The starting design is a nanobody that sits with all three CDR loops against a largely hydrophobic surface of its target, a putative esterase from the Terrabacteria group. The structures and binding effects here are all computed, and only experiments could confirm them.

Target: MALIRCDFHSEALGMGTAMTVLLPERADSTIGLTGSVPAGDPPMLYLLHGLSDDDTIWPRRTSIERYVAPLGLAVVMPQAGRSFYADEANGNRYWTFLSAELPEVCRSFFRLSQRREDTFVAGLSMGGYGAVKWALRDPGRFAAAASLSGALDVARRRDHPTSPVDPAVWRTAFGDRQVPGSDDDTVALLERAGAGCR

Starting nanobody: QVQLVESGGGSVQAGGSLRLSCAASGSGFFLSDLGWYRQAPGKQRELVAAIDFLGFTNYADFVKGRFTISRDNAKNTVYLQMNSLKPEDTAVYYCKAGLMLYVPYGKPAEYWGQGTQVTVSS

In silico complex, binder last:
């Protein structure tokens, strides 16, 4: 697979940012190696990092490339700081960046399937929360979403008895917002989706 | 819909080996946490081994070192290699796929196979 370190300007963030990208190699037939390259544009996975990580955690600390290579799957690993994938109350518009800008940037830079059936999102911890939030708020985009060890109940996580969110991190992301029942509450989003069945 | 089909169960003498397979269907199944559970007669179903989408494994204390879980994402299949089998390992073994949200179809769900019998004779 091709490994790409992409530095680019984000209009939503108003600054330079980075992402790590894995692409299926079209040259697999010339190499004669294990791996799958789809006949059309490859399916894709957005893979979201946790609170203490950045986009580099995935290729550096996991076997992600080995696991996706047989699938012919492109993987986009954006950087979102400690934002909880929110438009931060006292910071940058990471939700707008993730949910609106990033798909368009990826479409302009890379040959990727635009089909819902070929689009996935997953993440670890904070990234698991972000993945489920994105899929529930934009259900037309994704075939499936997964949370790996994610605390989906962010409101309860804030004051967790052994691993609370740092108050400064919470104030930056959410400020004085009422997260319970909001579009940042994945438990409430799940209940609403179940009640509204599509 | 996700379907899970176990195979590879059967009867074996103590000290023998079996390899369980669980074939899965469904788009995006590669994102699922996969596991093997077992249930002996009159007992509660218990975790044997689990493997997440990134390949991190977790084993019950009683099977560590004897059993190995693995997954093949190209074949949508999870395996349990069981070595050094004991009569206490006699149970129905179930494949589980966990907590993937199939959007827009609704809430996350757990999916279970029908189970495969493993019998270890003393």

Numbering runs sequentially along each chain, without an antibody scheme. In CDR1, F30 and L31 gather around target F120. In CDR2, F53 reaches target L45, L47, I64 and L148, while L54 rests against target W58. CDR3 uses L101 and V103 to form backbone hydrogen bonds with target A145 and A143.

The first mutant is F53→K/L54→N/V103→I, which replaces both of those CDR2 residues and a valine lying against target P139. It is predicted to weaken binding. K53 and N54 find hydrogen bonds and I103 packs more widely, but the CDR2 pair gives up target L45, L47 and W58. Lost hydrophobic packing is a plausible cause, though the swaps can't be separated.

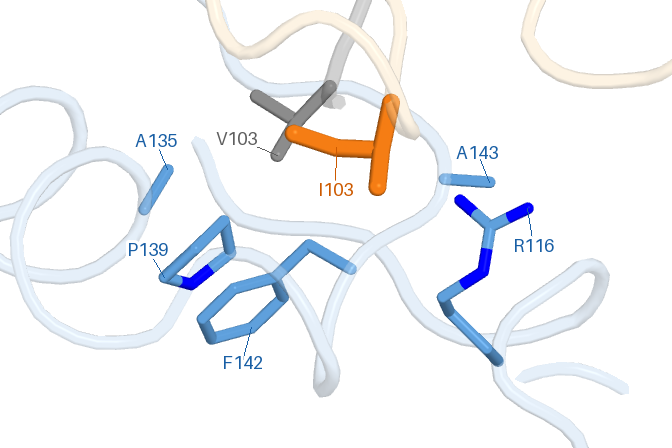
V103→I beside target R116, P139, F142 and A143, with the old side chain gray, the new one orange and target residues blue. Here and below, any dashes link polar atoms that lie close in one sampled model; the description keeps to bonds found in a majority of the models.

G28→L/P104→K/Y105→E changes a glycine grazing target F120, a proline grazing target R116 and P139, and a tyrosine with no stable partner. This mutant is predicted to strengthen binding and becomes the best design so far. L28 now lies on target F120 and A144, while K104 and E105 only skim the surface. The added hydrophobic contact may help, but so may the new charges.

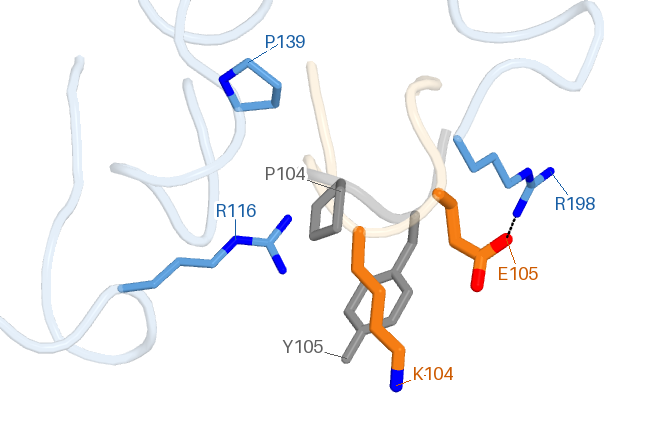
P104→K and Y105→E with target R116, P139 and R198.

On that background, L28→Y/L54→T/M100→I alters the new leucine, the CDR2 contact with target W58 and L148, and a methionine on target A146, S147 and L152. Predicted binding is about the same, so the swaps aren't kept. Y28 adds target A143 and T54 makes backbone hydrogen bonds with target S63 and I64, whereas I100 hardly reaches the surface. Gains and losses may cancel.

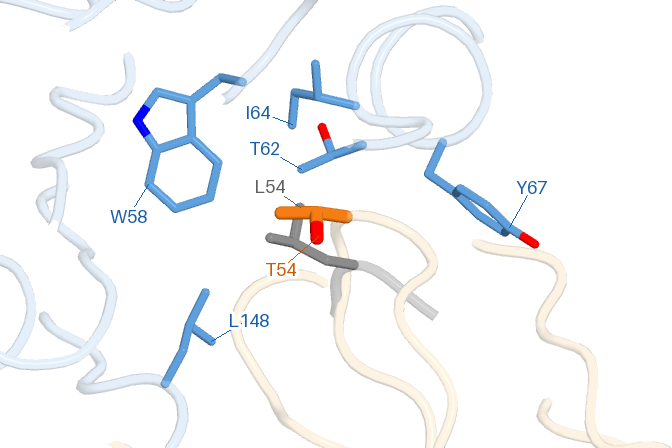
L54→T among target W58, T62, I64, Y67 and L148.

Y102→R replaces a CDR3 tyrosine that only brushes target A143. The swap is predicted to strengthen binding and is carried forward. Arginine brushes the same alanine just as lightly, so the contacts don't explain the gain.

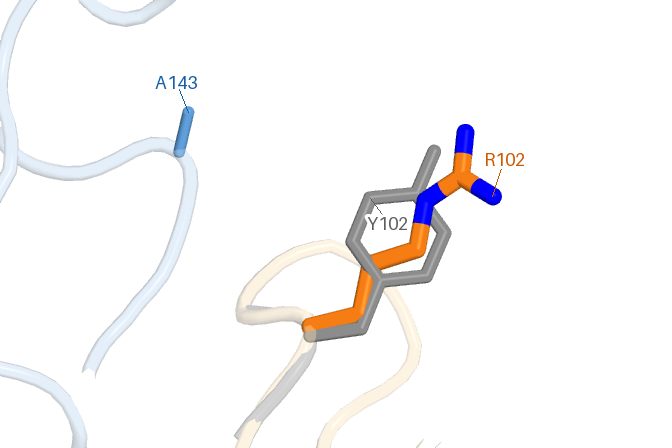
Y102→R next to target A143.

L31→W enlarges a leucine seated on target F120 and the A144 to A146 strand. It is predicted to weaken binding sharply. No reliable bound arrangement emerges, and the likely reading is that tryptophan is too big for the space the leucine fills.

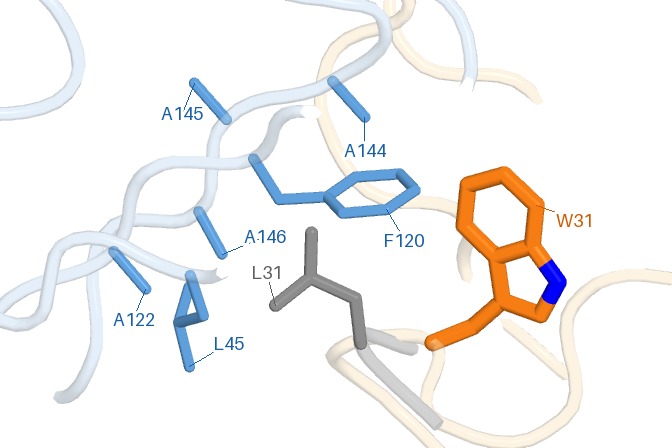
L31→W with target L45, F120, A122 and A144 to A146.

In L101→F, the original leucine touches target L136 and pairs its backbone with target A145. This mutant is also predicted to weaken binding greatly. F101 keeps those contacts and adds target L190, but neighboring L99 and M100 lose target A144 and A146, and K104 comes close to the like charge of target R116. Accommodating the ring may shift the whole loop.

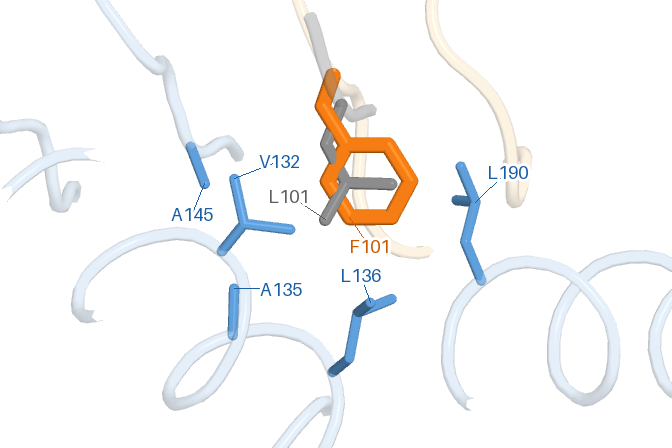
L101→F among target V132, L136, A145 and L190.

D52→A trims a CDR2 aspartate that lies against target L148. It is predicted to strengthen binding, and joins the best design so far. A52 itself makes little contact, but F30 and F53 now pack against target Y67, and F30 adds a backbone hydrogen bond to it. Removing a charge from beside a hydrophobic residue probably lowers the cost of shedding water and may let the loops settle differently.

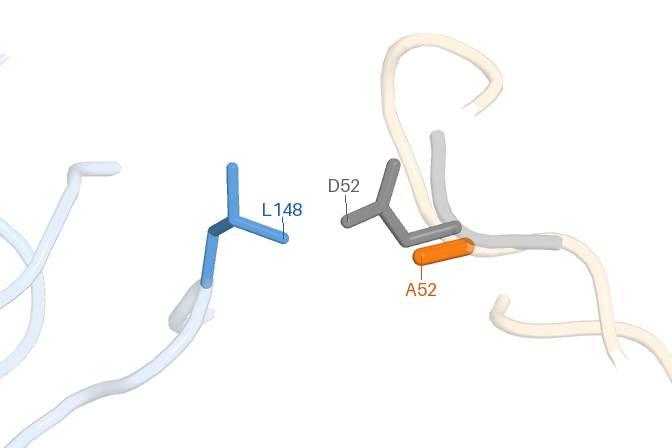
D52→A beside target L148.

K104→D reverses the charge of a residue in glancing contact with target R116, A143 and C197. Predicted binding is essentially unchanged, and lysine stays. Aspartate has the same faint contacts, suggesting that the sign of the charge matters little here despite the nearby arginine.

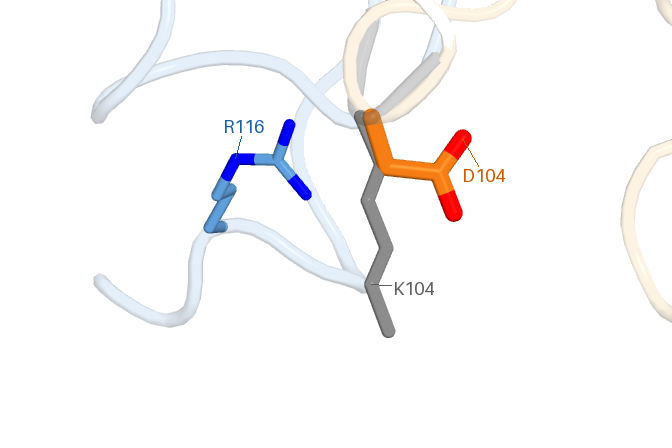
K104→D near target R116.

Further along CDR3, P108→V replaces a proline that lightly touches target L190. The swap is predicted to weaken binding. Valine finds no lasting contact, and M100 loses target L152. Proline's rigid backbone may be helping to hold the loop in shape.

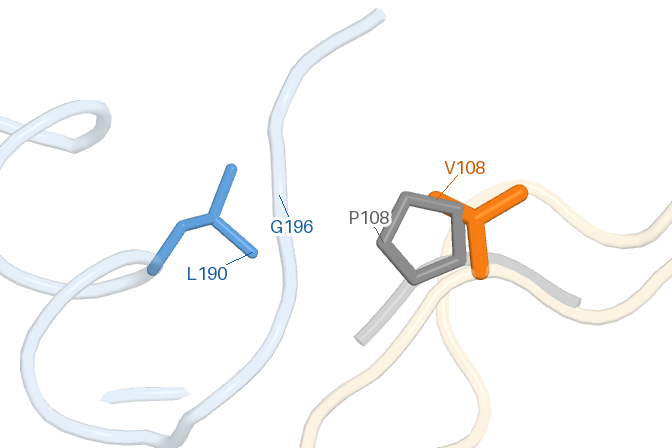
P108→V with target L190 and G196.

S32→M changes a CDR1 serine that has no consistent contact with the target. It is predicted to strengthen binding and is kept. Methionine doesn't engage the target either, but F53 and L54 regain packing on target L148, lost with D52→A. The effect looks indirect, perhaps through support for CDR2.

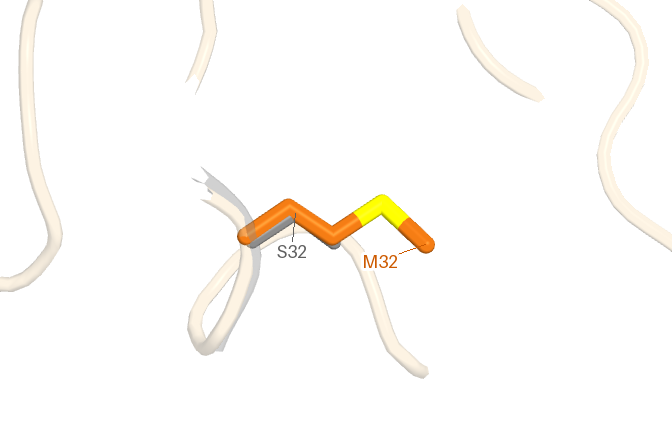
S32→M, with no target residue close enough to draw.

F53→L removes a ring that contacts target L47, Y67, A122 and L148. Predicted binding stays about level, and phenylalanine is retained. Of those partners L53 keeps only Y67, so the contacts alone don't explain the tolerance. A smaller hydrophobic side chain may simply be enough here.

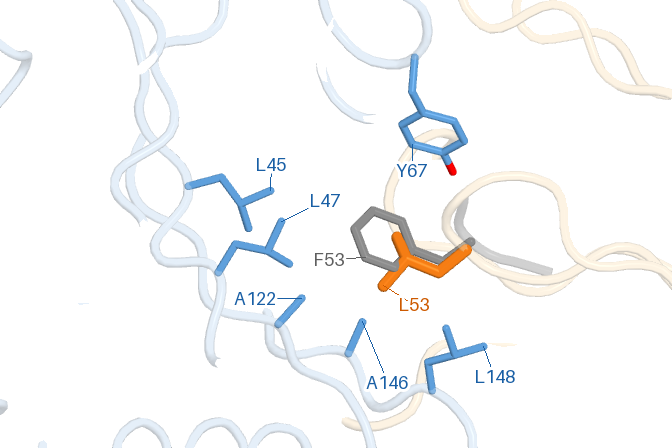
F53→L among target L47, Y67, A122 and L148.

Next comes L54→F/L99→F/L101→R. In the best design so far, L54 nestles among target W58, I64, Y67 and L148, L99 touches target A144, and L101 meets target A135, L136 and A145. The combination is predicted to weaken binding severely. R101 loses the backbone pairing, F99 has no stable contact, and F30, F53 and F54 all come off target Y67. A charge in the hydrophobic site of L101 is a reasonable suspect, though any of the swaps could contribute.

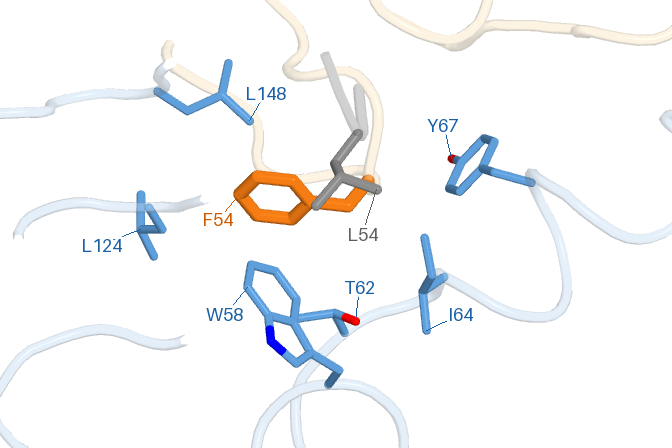
L54→F with target W58, T62, I64, Y67 and L148.

L28→Y/L54→Y/G106→A replaces the leucine on target F120, the same CDR2 leucine, and a glycine skimming the target helix from L190 to C197. This mutant is predicted to weaken binding. Y28 adds target A143 and A144, and A106 meets target A193, but Y54 lacks the backbone hydrogen bonds that L54 makes to target S63 and Y67. F30 and F53 again leave target Y67, hinting that a ring at position 54 disturbs this region.

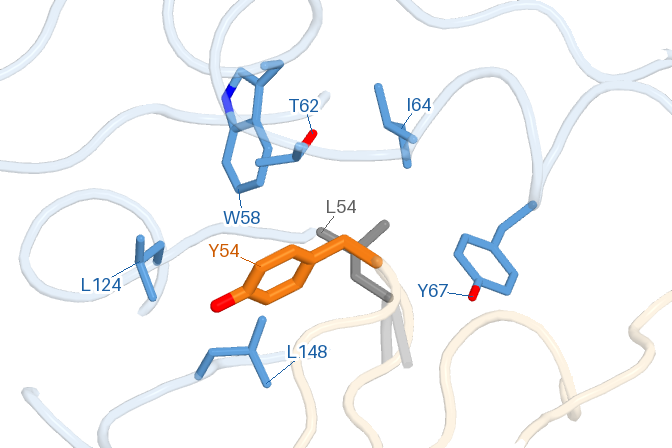
L54→Y with target W58, T62, I64, Y67 and L148.

With L31→Y/L54→I/L99→F, the leucines replaced lie on target F120, A144 and A146, in the target's W58 and Y67 patch, and on target A144, respectively. Together the swaps are predicted to weaken binding greatly. Y31 holds only target F120, I54 loses target Y67, and F99 has no steady partner. As with tryptophan, a large aromatic may fit poorly at position 31, although here its effect isn't isolated.

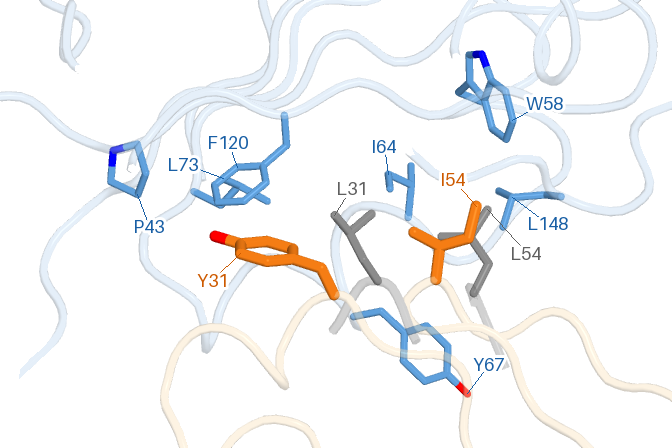
L54→I and L31→Y with target W58, I64, Y67, F120 and L148.

L101→I moves the branch point of the side chain that rests on target A135, L136 and A145. The change is predicted to weaken binding. Isoleucine keeps the backbone hydrogen bond and trades target A135 for V132 and L190. Taken with the phenylalanine result, this suggests that shape matters here as well as hydrophobicity.

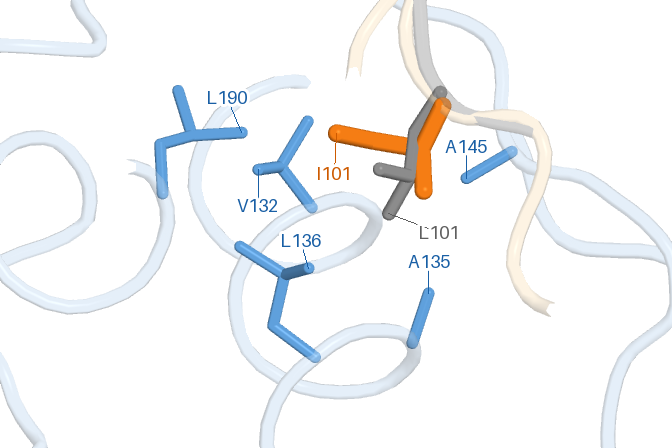
L101→I among target V132, A135, L136, A145 and L190.

G106→A on its own adds a methyl group where glycine grazes target L190, A193, G194 and C197. Predicted binding hardly moves, so glycine stays. A106 packs against target A193, while L54 loses target L148. This points to the tyrosines as the likelier cause of the loss with L28→Y/L54→Y/G106→A.

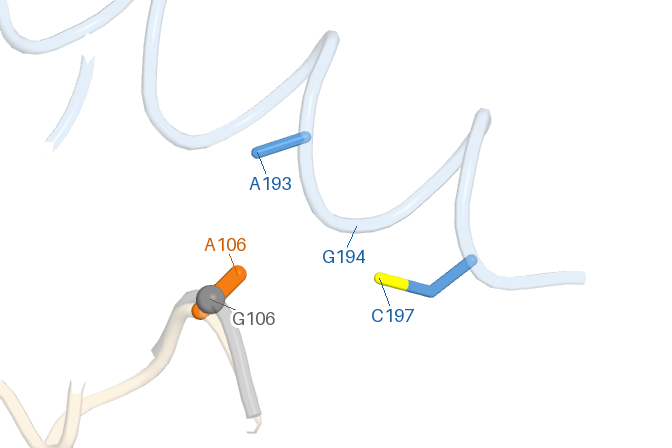
G106→A beside target A193, G194 and C197.

F30→L/L54→E/G55→E changes three residues around target Y67: F30 and L54 pack against it and hydrogen-bond to it through their backbones, and G55 just brushes it. The mutant is predicted to weaken binding drastically. It yields no dependable pose from which to read contacts. Two carboxylates facing a hydrophobic patch could be costly, as could losing the F30 ring.

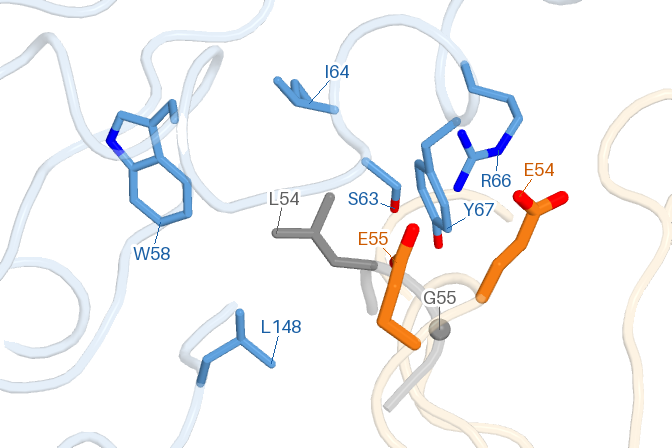
L54→E and G55→E laid onto the earlier design's pose, with target W58, S63, I64, R66, Y67 and L148.

L28→G/R102→D/E105→T alters the leucine on target F120 and two CDR3 residues that lightly touch target A143 and C197. It is predicted to weaken binding by a wide margin. G28 scarcely reaches target F120, D102 and T105 remain peripheral, and L54 and framework N73 lose hydrogen bonds to target Y67. Lost CDR1 packing and the charge reversal at position 102 are both plausible causes.

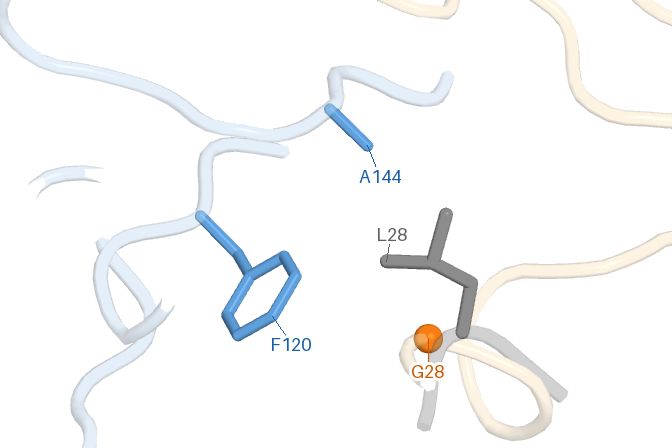
L28→G with target F120 and A144.

The best design overall is therefore the one reached with S32→M, carrying G28→L/S32→M/D52→A/Y102→R/P104→K/Y105→E. It is predicted to bind far more strongly than the starting nanobody, and its interface is modelled with confidence.

Final nanobody: QVQLVESGGGSVQAGGSLRLSCAASGSLFFLMDLGWYRQAPGKQRELVAAIAFLGFTNYADFVKGRFTISRDNAKNTVYLQMNSLKPEDTAVYYCKAGLMLRVKEGKPAEYWGQGTQVTVSS

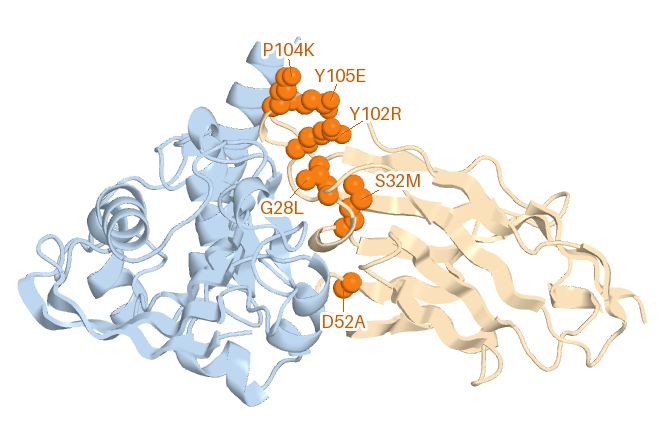
The final complex, with the target pale blue, the nanobody pale orange and side chains that differ from the start as orange spheres.

For this target, the predictions favor well-fitted hydrophobic side chains on all three loops. In CDR1, L28, F30 and L31 surround target F120, and position 31 favors leucine over a large aromatic. In CDR2, F53 and L54 cover target Y67 and L148, with framework R71 and N73 also holding that tyrosine. Position 53 accepts leucine, and position 52 does better with alanine than aspartate. Position 54 is only ever changed in combination: the threonine mutant breaks even, while the others all fall behind. In CDR3, L101 and V103 pair their backbones with target A145 and A143, and leucine is preferred at 101 even to isoleucine.

Away from the main contacts, the predictions favor M32, R102 and P108, while position 104 takes either charge. They argue against extra bulk at 31 or 101 and, less directly, against charges facing the hydrophobic surface or swaps that pull the loops off target Y67.